Side-chain swaps in a minibinder against a Pseudoalteromonas globin

The starting design was a 78-residue minibinder that lay against a globin from Pseudoalteromonas, mainly through its first and fourth helices. The target sequence used may be a single domain of that protein.

Target: MSITPYQYQLLTQTLASIRPNFHGFCTSWYNQIQHYDLRMQIPTNVGQLIIWEHQIFDFVQNCVMRIPQQSNLLHYLQKQRCTLLFMGTSEKDISVLLFTFTATLKSHLGRHFTTAAKNAWNKALLLIENMLRFELFKKTNIVGLQEFKRAQQQAN

Starting binder: NSLAGRFKSKKEAVDFFMKMLEVEMDGEEDEELEELKEMADDEDVDVKAFLDKAMKFAFDKGIYGVVFALDNFSRELN

Co-folded model of the target and the binder:
């Protein structure tokens, strides 16, 4: 299922609408993820939170701009692999981050986050999640599940 | 569990972060990156000096994921 030009426009419009107060958005998102027990490293102070805000905005923008050419999106995610694995990112962490990102969009934008925009983001985030899981854990099916279990055993 | 505990030596950590920077630069030539590589290739590298320089380089280039990783690693060394 491909992301339509209209859906792509909604993604870029959403990013433009959160940019003026991206600090407020990230603070809200950071508070949301505190409800979960994440394995990955997350900010523990204001200085790290500021760095994390830059990382998040760059990551999301780079992913969205590459959606029309998914080979470019995959290449970008491949470049992020070593950093994300070093920080201890798990499959659960990915699910929590993507779910809470959408929830934070809704709470931050309120009525301006339309059902059409929500559908566009659900599609985009599913695509990004699938590519990221493949790149970090080589998961595409049953083989991907076996690879994850093997990596988990090595961590113990 | 610690980031520092993932490496057998500080030199191994230096090599790892050097590789991270090279991946992020994606083949782009840069004089400061080459200076970092020369530091990393030294068996007696000053680890703190390397990490400080690498973090500044990553920040100046907008490689914020590596900045975050370097910051967390550096905090564990103290």
């Amino acid at each position: 299922m491909s992301i339509t030009p209209y859906q792509y426009q909604l993604l870029t419009q959403t990013l433009a609408s959160i940019r003026p107060n991206f600090h407020g958005f990230c603070t809200s998102w950071y508070n949301q993820i505190q409800h979960y027990d994440l394995r990955m490293q997350i900010p523990t102070n204001v200085g790290q939170l500021i760095i994390w805000e830059h990382q998040i905005f760059d990551f999301v923008q780079n992913c969205v701009m590459r959606i029309p050419q998914q080979s470019n999106l995959l290449h970008y995610l491949q470049k992020q692999r070593c950093t994300l694995l070093f920080m201890g990112t798990s499959e659960k962490d990915i699910s929590v981050l993507l779910f809470t990102f959408t929830a934070t969009l809704k709470s931050h934008l309120g009525r301006h986050f339309t059902t059409a925009a929500k559908n566009a983001w659900n599609k985009a985030l599913l695509l990004i999640e699938n590519m990221l899981r493949f790149e970090l854990f080589k998961k595409t099916n049953i083989v991907g599940l076996q690879e994850f279990k093997r990596a988990q055993q090595q961590a113990n | 569990n610690s980031l520092a505990g993932r490496f057998k030596s500080k030199k191994e950590a230096v090599d790892f972060f050097m590789k991270m920077l090279e991946v992020e630069m994606d083949g782009e030539e840069d004089e400061e990156l080459e200076e970092l590589k020369e530091m990393a290739d030294d068996e007696d590298v000053d680890v703190k000096a390397f990490l400080d320089k690498a973090m500044k380089f990553a920040f100046d280039k907008g490689i914020y994921g590596v900045v975050f990783a370097l910051d967390n690693f550096s905090r564990e060394l103290n």

The binder's L3, R6 and F7 in the N-terminal loop, F16 and F17 in helix 1, and A69 and F73 in helix 4 gathered around the target's F86. Helix 1 and the loop after it continued past the target's T83, C82, K79 and H75. Helix 4 met a second helical stretch, from Q48 to D58, and the loop preceding it. All structures here were computed, and every verdict on binding comes from those models rather than from measurement.

1. The first variant combined F17I in helix 1, where the ring had touched the target's F86, with Y64I in helix 4, where the tyrosine had rested against the target's H54, Q55 and D58. Introduced into this binder, the pair was a large predicted setback. No reliable bound arrangement emerged. Isoleucine may have lacked the reach and flat face of the rings, though either swap could have been responsible.

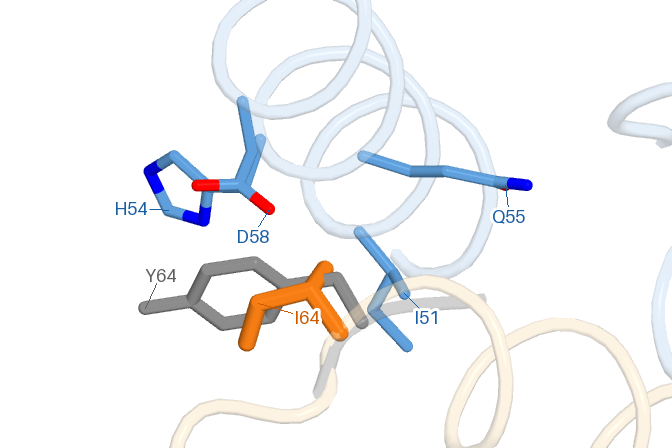
Y64I beside the target's I51, H54, Q55 and D58, with the old side chain gray, the new one orange and target residues blue. Here and below, any dashes link polar atoms that lie close in one sampled model; the text goes by what most predictions agree on, which may be fewer bonds.

2. R6V replaced a loop arginine that lay against the target's F86 and hydrogen-bonded to its backbone, while A69M enlarged a helix 4 residue also touching F86. Predicted affinity was badly compromised, and the binder could not be placed with confidence. Valine cannot make that side-chain hydrogen bond, and methionine may have crowded F86, but the two effects were not separated.

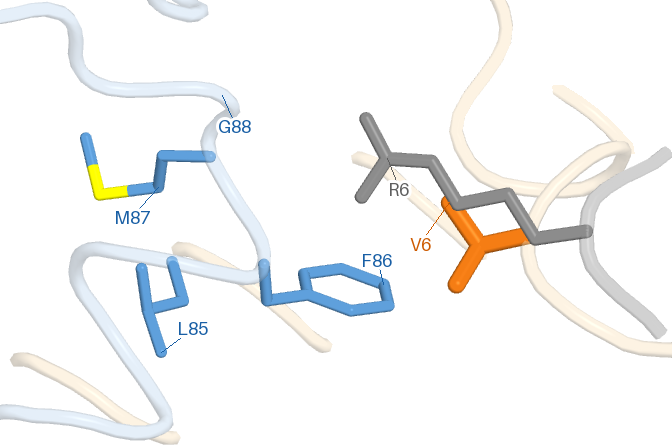
R6V near the target's L85, F86, M87 and G88.

3. V66S altered a helix 4 valine that only grazed the target's T83. Relative to the current lead, still the starting design, it was expected to bind far worse. The model found no dependable pose. So slight a contact does not explain this; perhaps the valine supported the binder's own hydrophobic core.

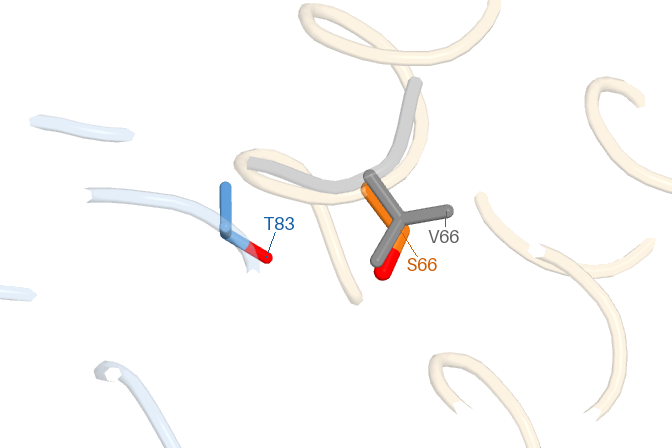
V66S and the target's T83.

4. F7Y added a hydroxyl to a loop phenylalanine that leaned on the target's F86. The swap severely impaired predicted binding, leaving the placement uncertain. A hydroxyl needs both room and a hydrogen-bonding partner, and the greasy cluster around F86 may have offered neither.

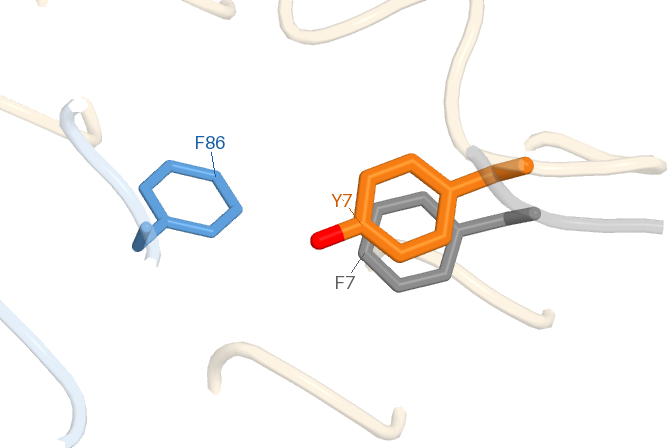
F7Y and the target's F86.

5. M20L changed the helix 1 methionine lying across the target's C82 and T83. In this binder it was a predicted improvement, and the variant became the current lead. Leucine kept C82 and gave up T83, so added contact was not the explanation. A compact, less flexible hydrophobic side chain may simply have fitted the space better.

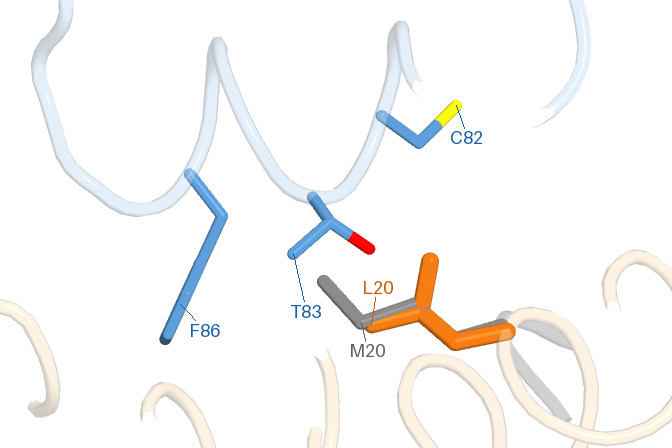
M20L with the target's C82, T83 and F86.

6. E24Q neutralized a helix 1 glutamate that just brushed the target's K79 and Q80, and V67L lengthened a helix 4 residue resting on the target's I51. Computed affinity improved, and both swaps were carried forward alongside L20. Q24 hydrogen-bonded to the backbone of K79 and to Q80, L67 stayed on I51, and the binder's D71 now touched I51 too. An amide can donate hydrogen bonds where a carboxylate cannot, and leucine suits a helix better than valine, so either swap or both could have helped.

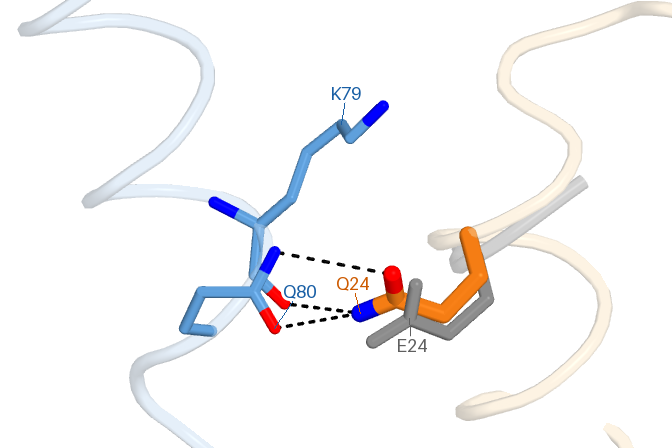
E24Q with the target's K79 and Q80.

7. L20F put a ring in place of the helix 1 leucine that touched the target's C82. Against the current lead, it was predicted to bind much worse. The phenylalanine reached C82, T83 and F86, but the binder's F68 lost its contact with the target's W52. The bulkier residue probably nudged helix 4 out of its seat, so that more contact locally made a poorer fit overall.

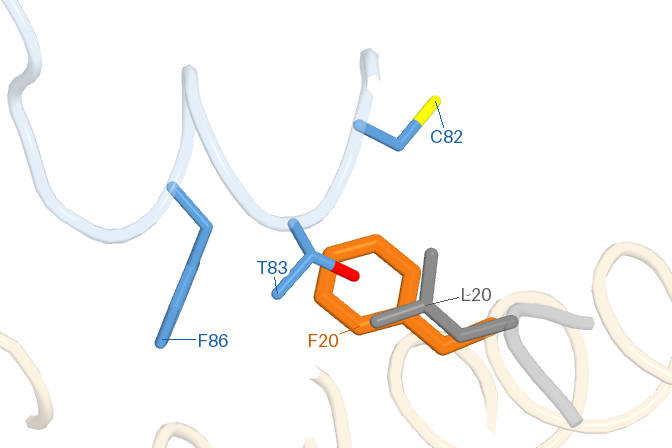
L20F with the target's C82, T83 and F86.

8. V23I extended a helix 1 valine that sat against the target's K79. It left predicted binding about where it was, and V23 was retained. Isoleucine touched the same lysine, and its extra carbon apparently met neither an obstacle nor a useful new surface.

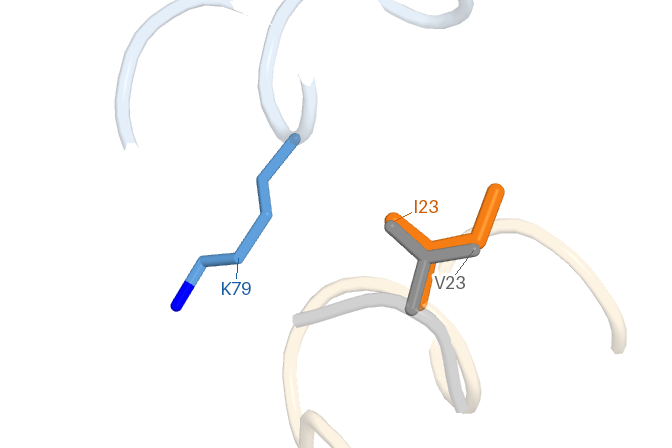
V23I and the target's K79.

9. D26A removed a loop aspartate that hydrogen-bonded to the target's H75 and lay against its K79, while R75P replaced the binder's helix 4 arginine that touched the target's Q48. Together they were a setback for modelled binding. Neither new residue kept a steady contact, and the binder's D71 and N72 both lost their hydrogen bonds to Q48. Proline may have distorted the end of helix 4, although the loss of the aspartate could have mattered as much.

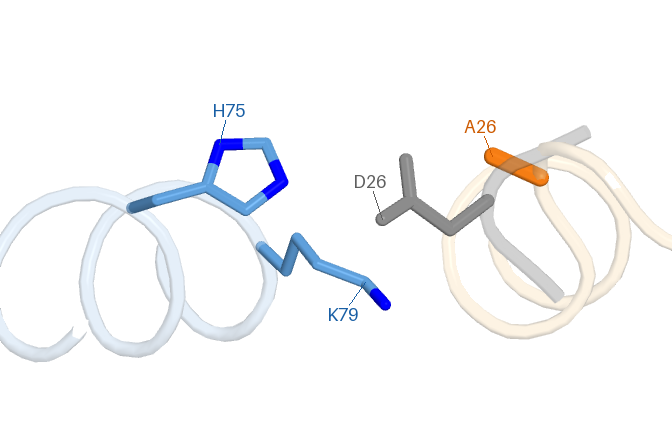
D26A with the target's H75 and K79.

10. L20T and Q24H both fell in helix 1, where the leucine touched the target's C82 and the glutamine hydrogen-bonded to its K79 backbone and Q80. Predicted affinity dropped sharply. T20 only skimmed C82 and T83, H24 kept the backbone bond but lost Q80, and the binder's F16 picked up a contact with C82. Threonine was probably too short and polar for its place, but the histidine may share the blame.

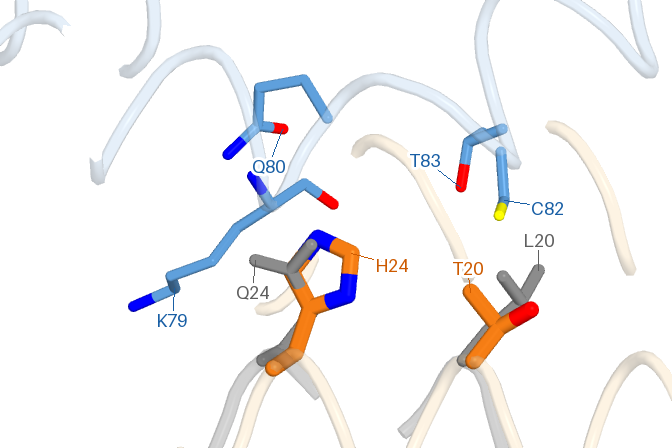
Q24H and L20T with the target's K79, Q80, C82 and T83.

11. F16I exchanged a helix 1 ring touching the target's F86 for a branched aliphatic side chain. Compared with the current lead, it was expected to bind far more weakly. I16 still touched F86, the binder's L20 now did too, and the backbone of its N1 hydrogen-bonded to the target's Q41. In helix 4, however, F68 lost the target's W52 and N72 lost its M87. The binder seems to have resettled around the smaller residue at the expense of that helix.

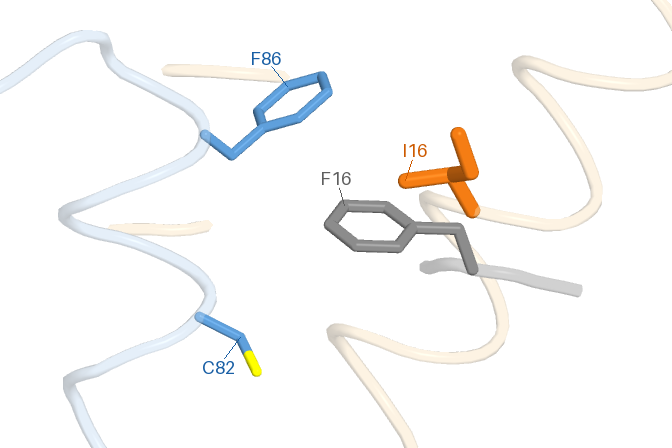
F16I with the target's C82 and F86.

12. Y64T shortened the helix 4 residue spanning the target's H54, Q55 and D58. This impaired predicted binding. Threonine still touched H54 and Q55 and even hydrogen-bonded to D58, but the binder's D71 lost its bond to the target's Q48. A small polar group evidently could not substitute for the ring's broad surface, which may also have helped position the helix.

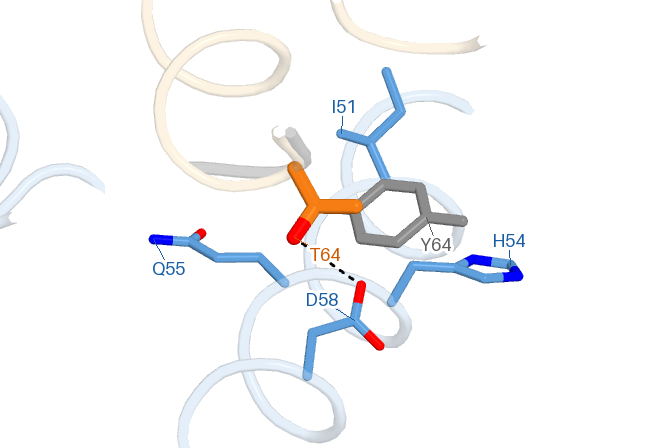
Y64T with the target's I51, H54, Q55 and D58.

13. L20R placed a long, charged side chain where the helix 1 leucine met the target's C82. It was a major setback for predicted binding, with no trustworthy model of the complex. Arginine likely brought too much bulk and a charge that was hard to bury, close to the target's own positive K79.

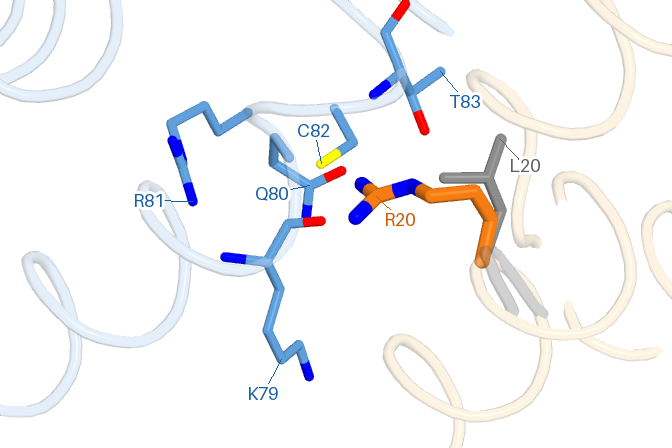
L20R laid onto the earlier design's pose, with the target's K79, Q80, R81, C82 and T83.

14. N72K replaced a helix 4 asparagine that hydrogen-bonded to the target's Q48 and touched its M87. Modelled affinity improved, and this variant became the current lead. K72 kept both partners, added hydrogen bonds to Q41 and the backbone of I42, and lay along Q41 and Q48, while the binder's R75 let go of Q48. Lysine's length probably let it reach polar acceptors in the target's loop while its aliphatic stem covered the surface on the way.

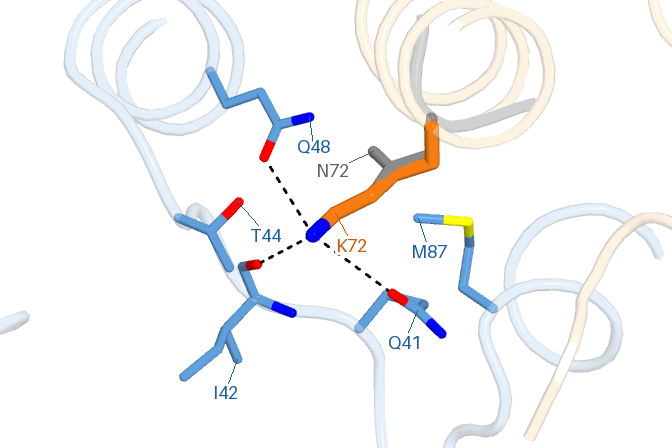
N72K with the target's Q41, I42, T44, Q48 and M87.

15. F68D changed the helix 4 phenylalanine nestled among the target's I42, P43, Q48, I51, W52 and M87. Relative to the current lead, it was predicted to bind far worse, and no convincing docked arrangement was found. Aspartate would presumably leave this largely hydrophobic pocket unfilled while pushing a charge into it.

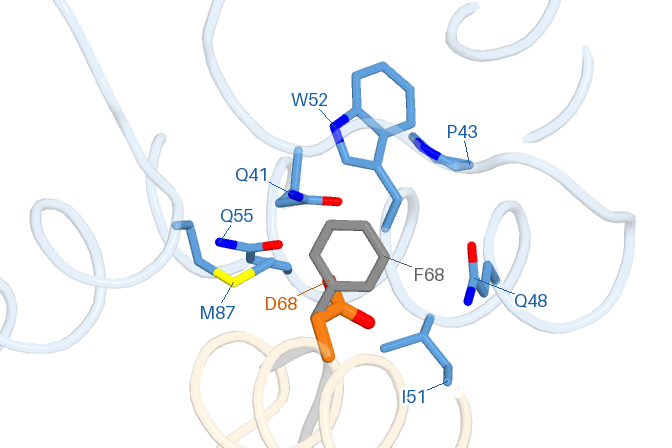
F68D laid onto the earlier design's pose, with the target's Q41, P43, Q48, I51, W52, Q55 and M87.

16. Y64D replaced the helix 4 tyrosine, which in the current lead touched the target's H54 and Q55. The swap greatly impaired computed binding and left the binder's position unresolved. Like isoleucine and threonine before it, aspartate gave up the ring, and its charge may also have been repelled by the target's D58.

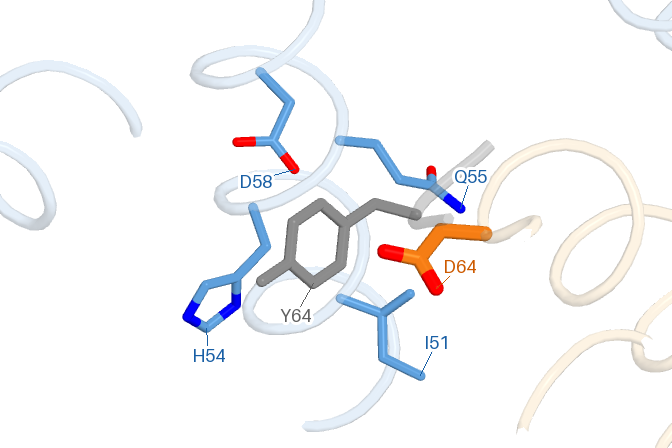
Y64D with the target's I51, H54, Q55 and D58.

17. F16Y added a hydroxyl to the helix 1 ring beside the target's F86. In this binder it was a severe predicted setback, with no well-defined complex. Taken with F16I, this suggested a snug nonpolar site that needed the ring's shape but could not accommodate a polar tip.

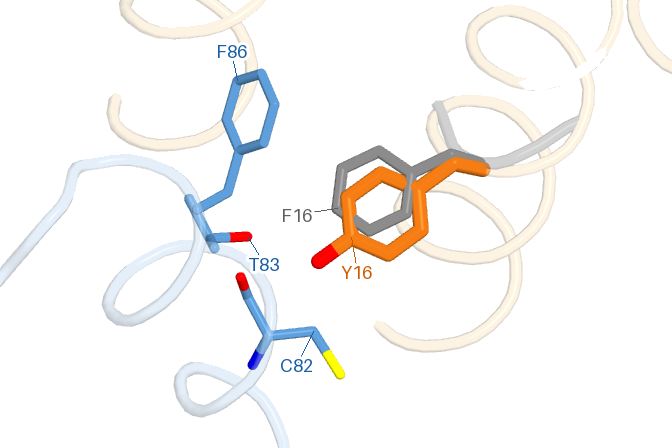
F16Y laid onto the earlier design's pose, with the target's C82, T83 and F86.

18. L67E put an acid in place of the helix 4 leucine resting on the target's I51. Expected affinity was heavily compromised. E67 still touched I51, and the binder's R75 regained the target's Q48, so the contacts alone gave little sign of trouble. The likely cost was holding a carboxylate against a hydrocarbon surface that had suited both valine and leucine.

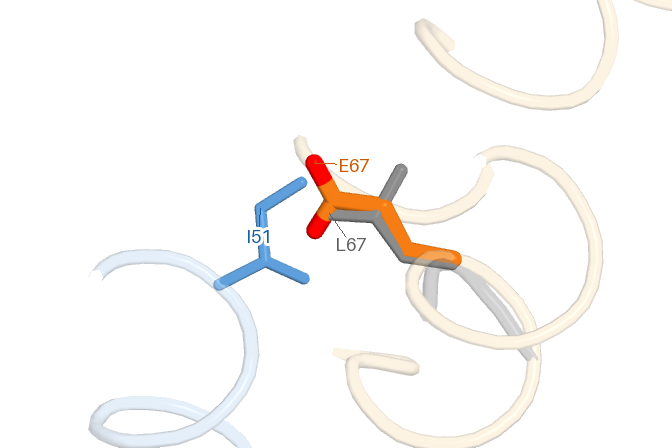
L67E and the target's I51, with the old binder laid onto the new pose.

19. L3Q changed a loop leucine touching the target's Q41 and F86, and F16H changed the helix 1 ring that also touched F86. Against the current lead, the pair was predicted to bind much worse and could not be docked reliably. Both swaps made the surroundings of F86 more polar. The earlier results at position 16 made histidine a plausible cause, but L3Q was never tested alone.

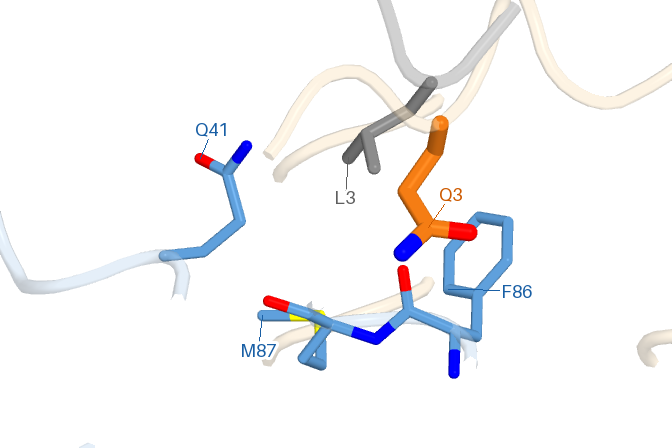
L3Q laid onto the earlier design's pose, with the target's Q41, F86 and M87.

The best design was variant 14, carrying M20L, E24Q, V67L and N72K. It was predicted to bind far better than the starting design, and its interface was modelled with confidence.

Final binder: NSLAGRFKSKKEAVDFFMKLLEVQMDGEEDEELEELKEMADDEDVDVKAFLDKAMKFAFDKGIYGVLFALDKFSRELN

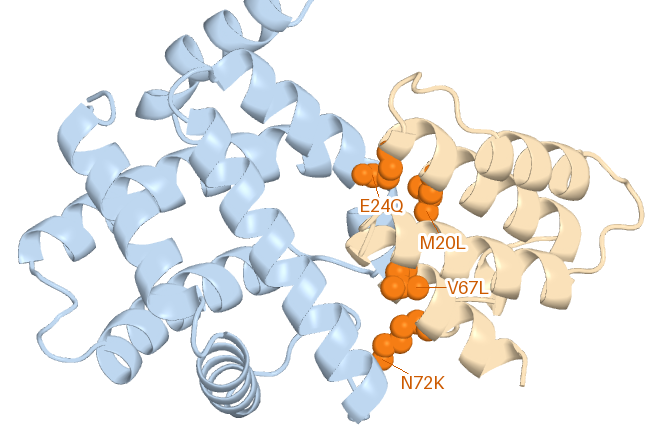
The final complex, with the target pale blue, the binder pale orange and the side chains that differ from the start shown as orange spheres.

The predictions favored a binder that covered two mostly hydrophobic features of this globin. The target's F86 was best enclosed by the binder's phenylalanines at 7 and 16, accompanied by L3, R6, F17 and A69, which were changed only in pairs. The pocket lined by the target's I42, P43, I51, W52 and M87 called for the binder's F68, with a nonpolar residue at 67 against I51. Elsewhere on the binder, the models preferred leucine at 20 against the target's C82, tyrosine at 64 over its H54 and Q55, and valine over serine at 66. Position 23 accepted valine or isoleucine.

Around those patches, the models favored polar side chains able to reach a partner. The clearest case was lysine at 72, engaging the target's Q41, Q48 and I42 backbone. The best design also had Q24 bonded to the target's K79 backbone and Q80, D26 paired with its H75 and salt-bridged to K79, and D71 bonded to Q48, though their individual contributions were not isolated. The predictions argued against hydroxyls on the rings at 7 and 16, a smaller residue at 16 or 64, a ring at 20, charges at 20, 64, 67 or 68, and possibly proline late in helix 4.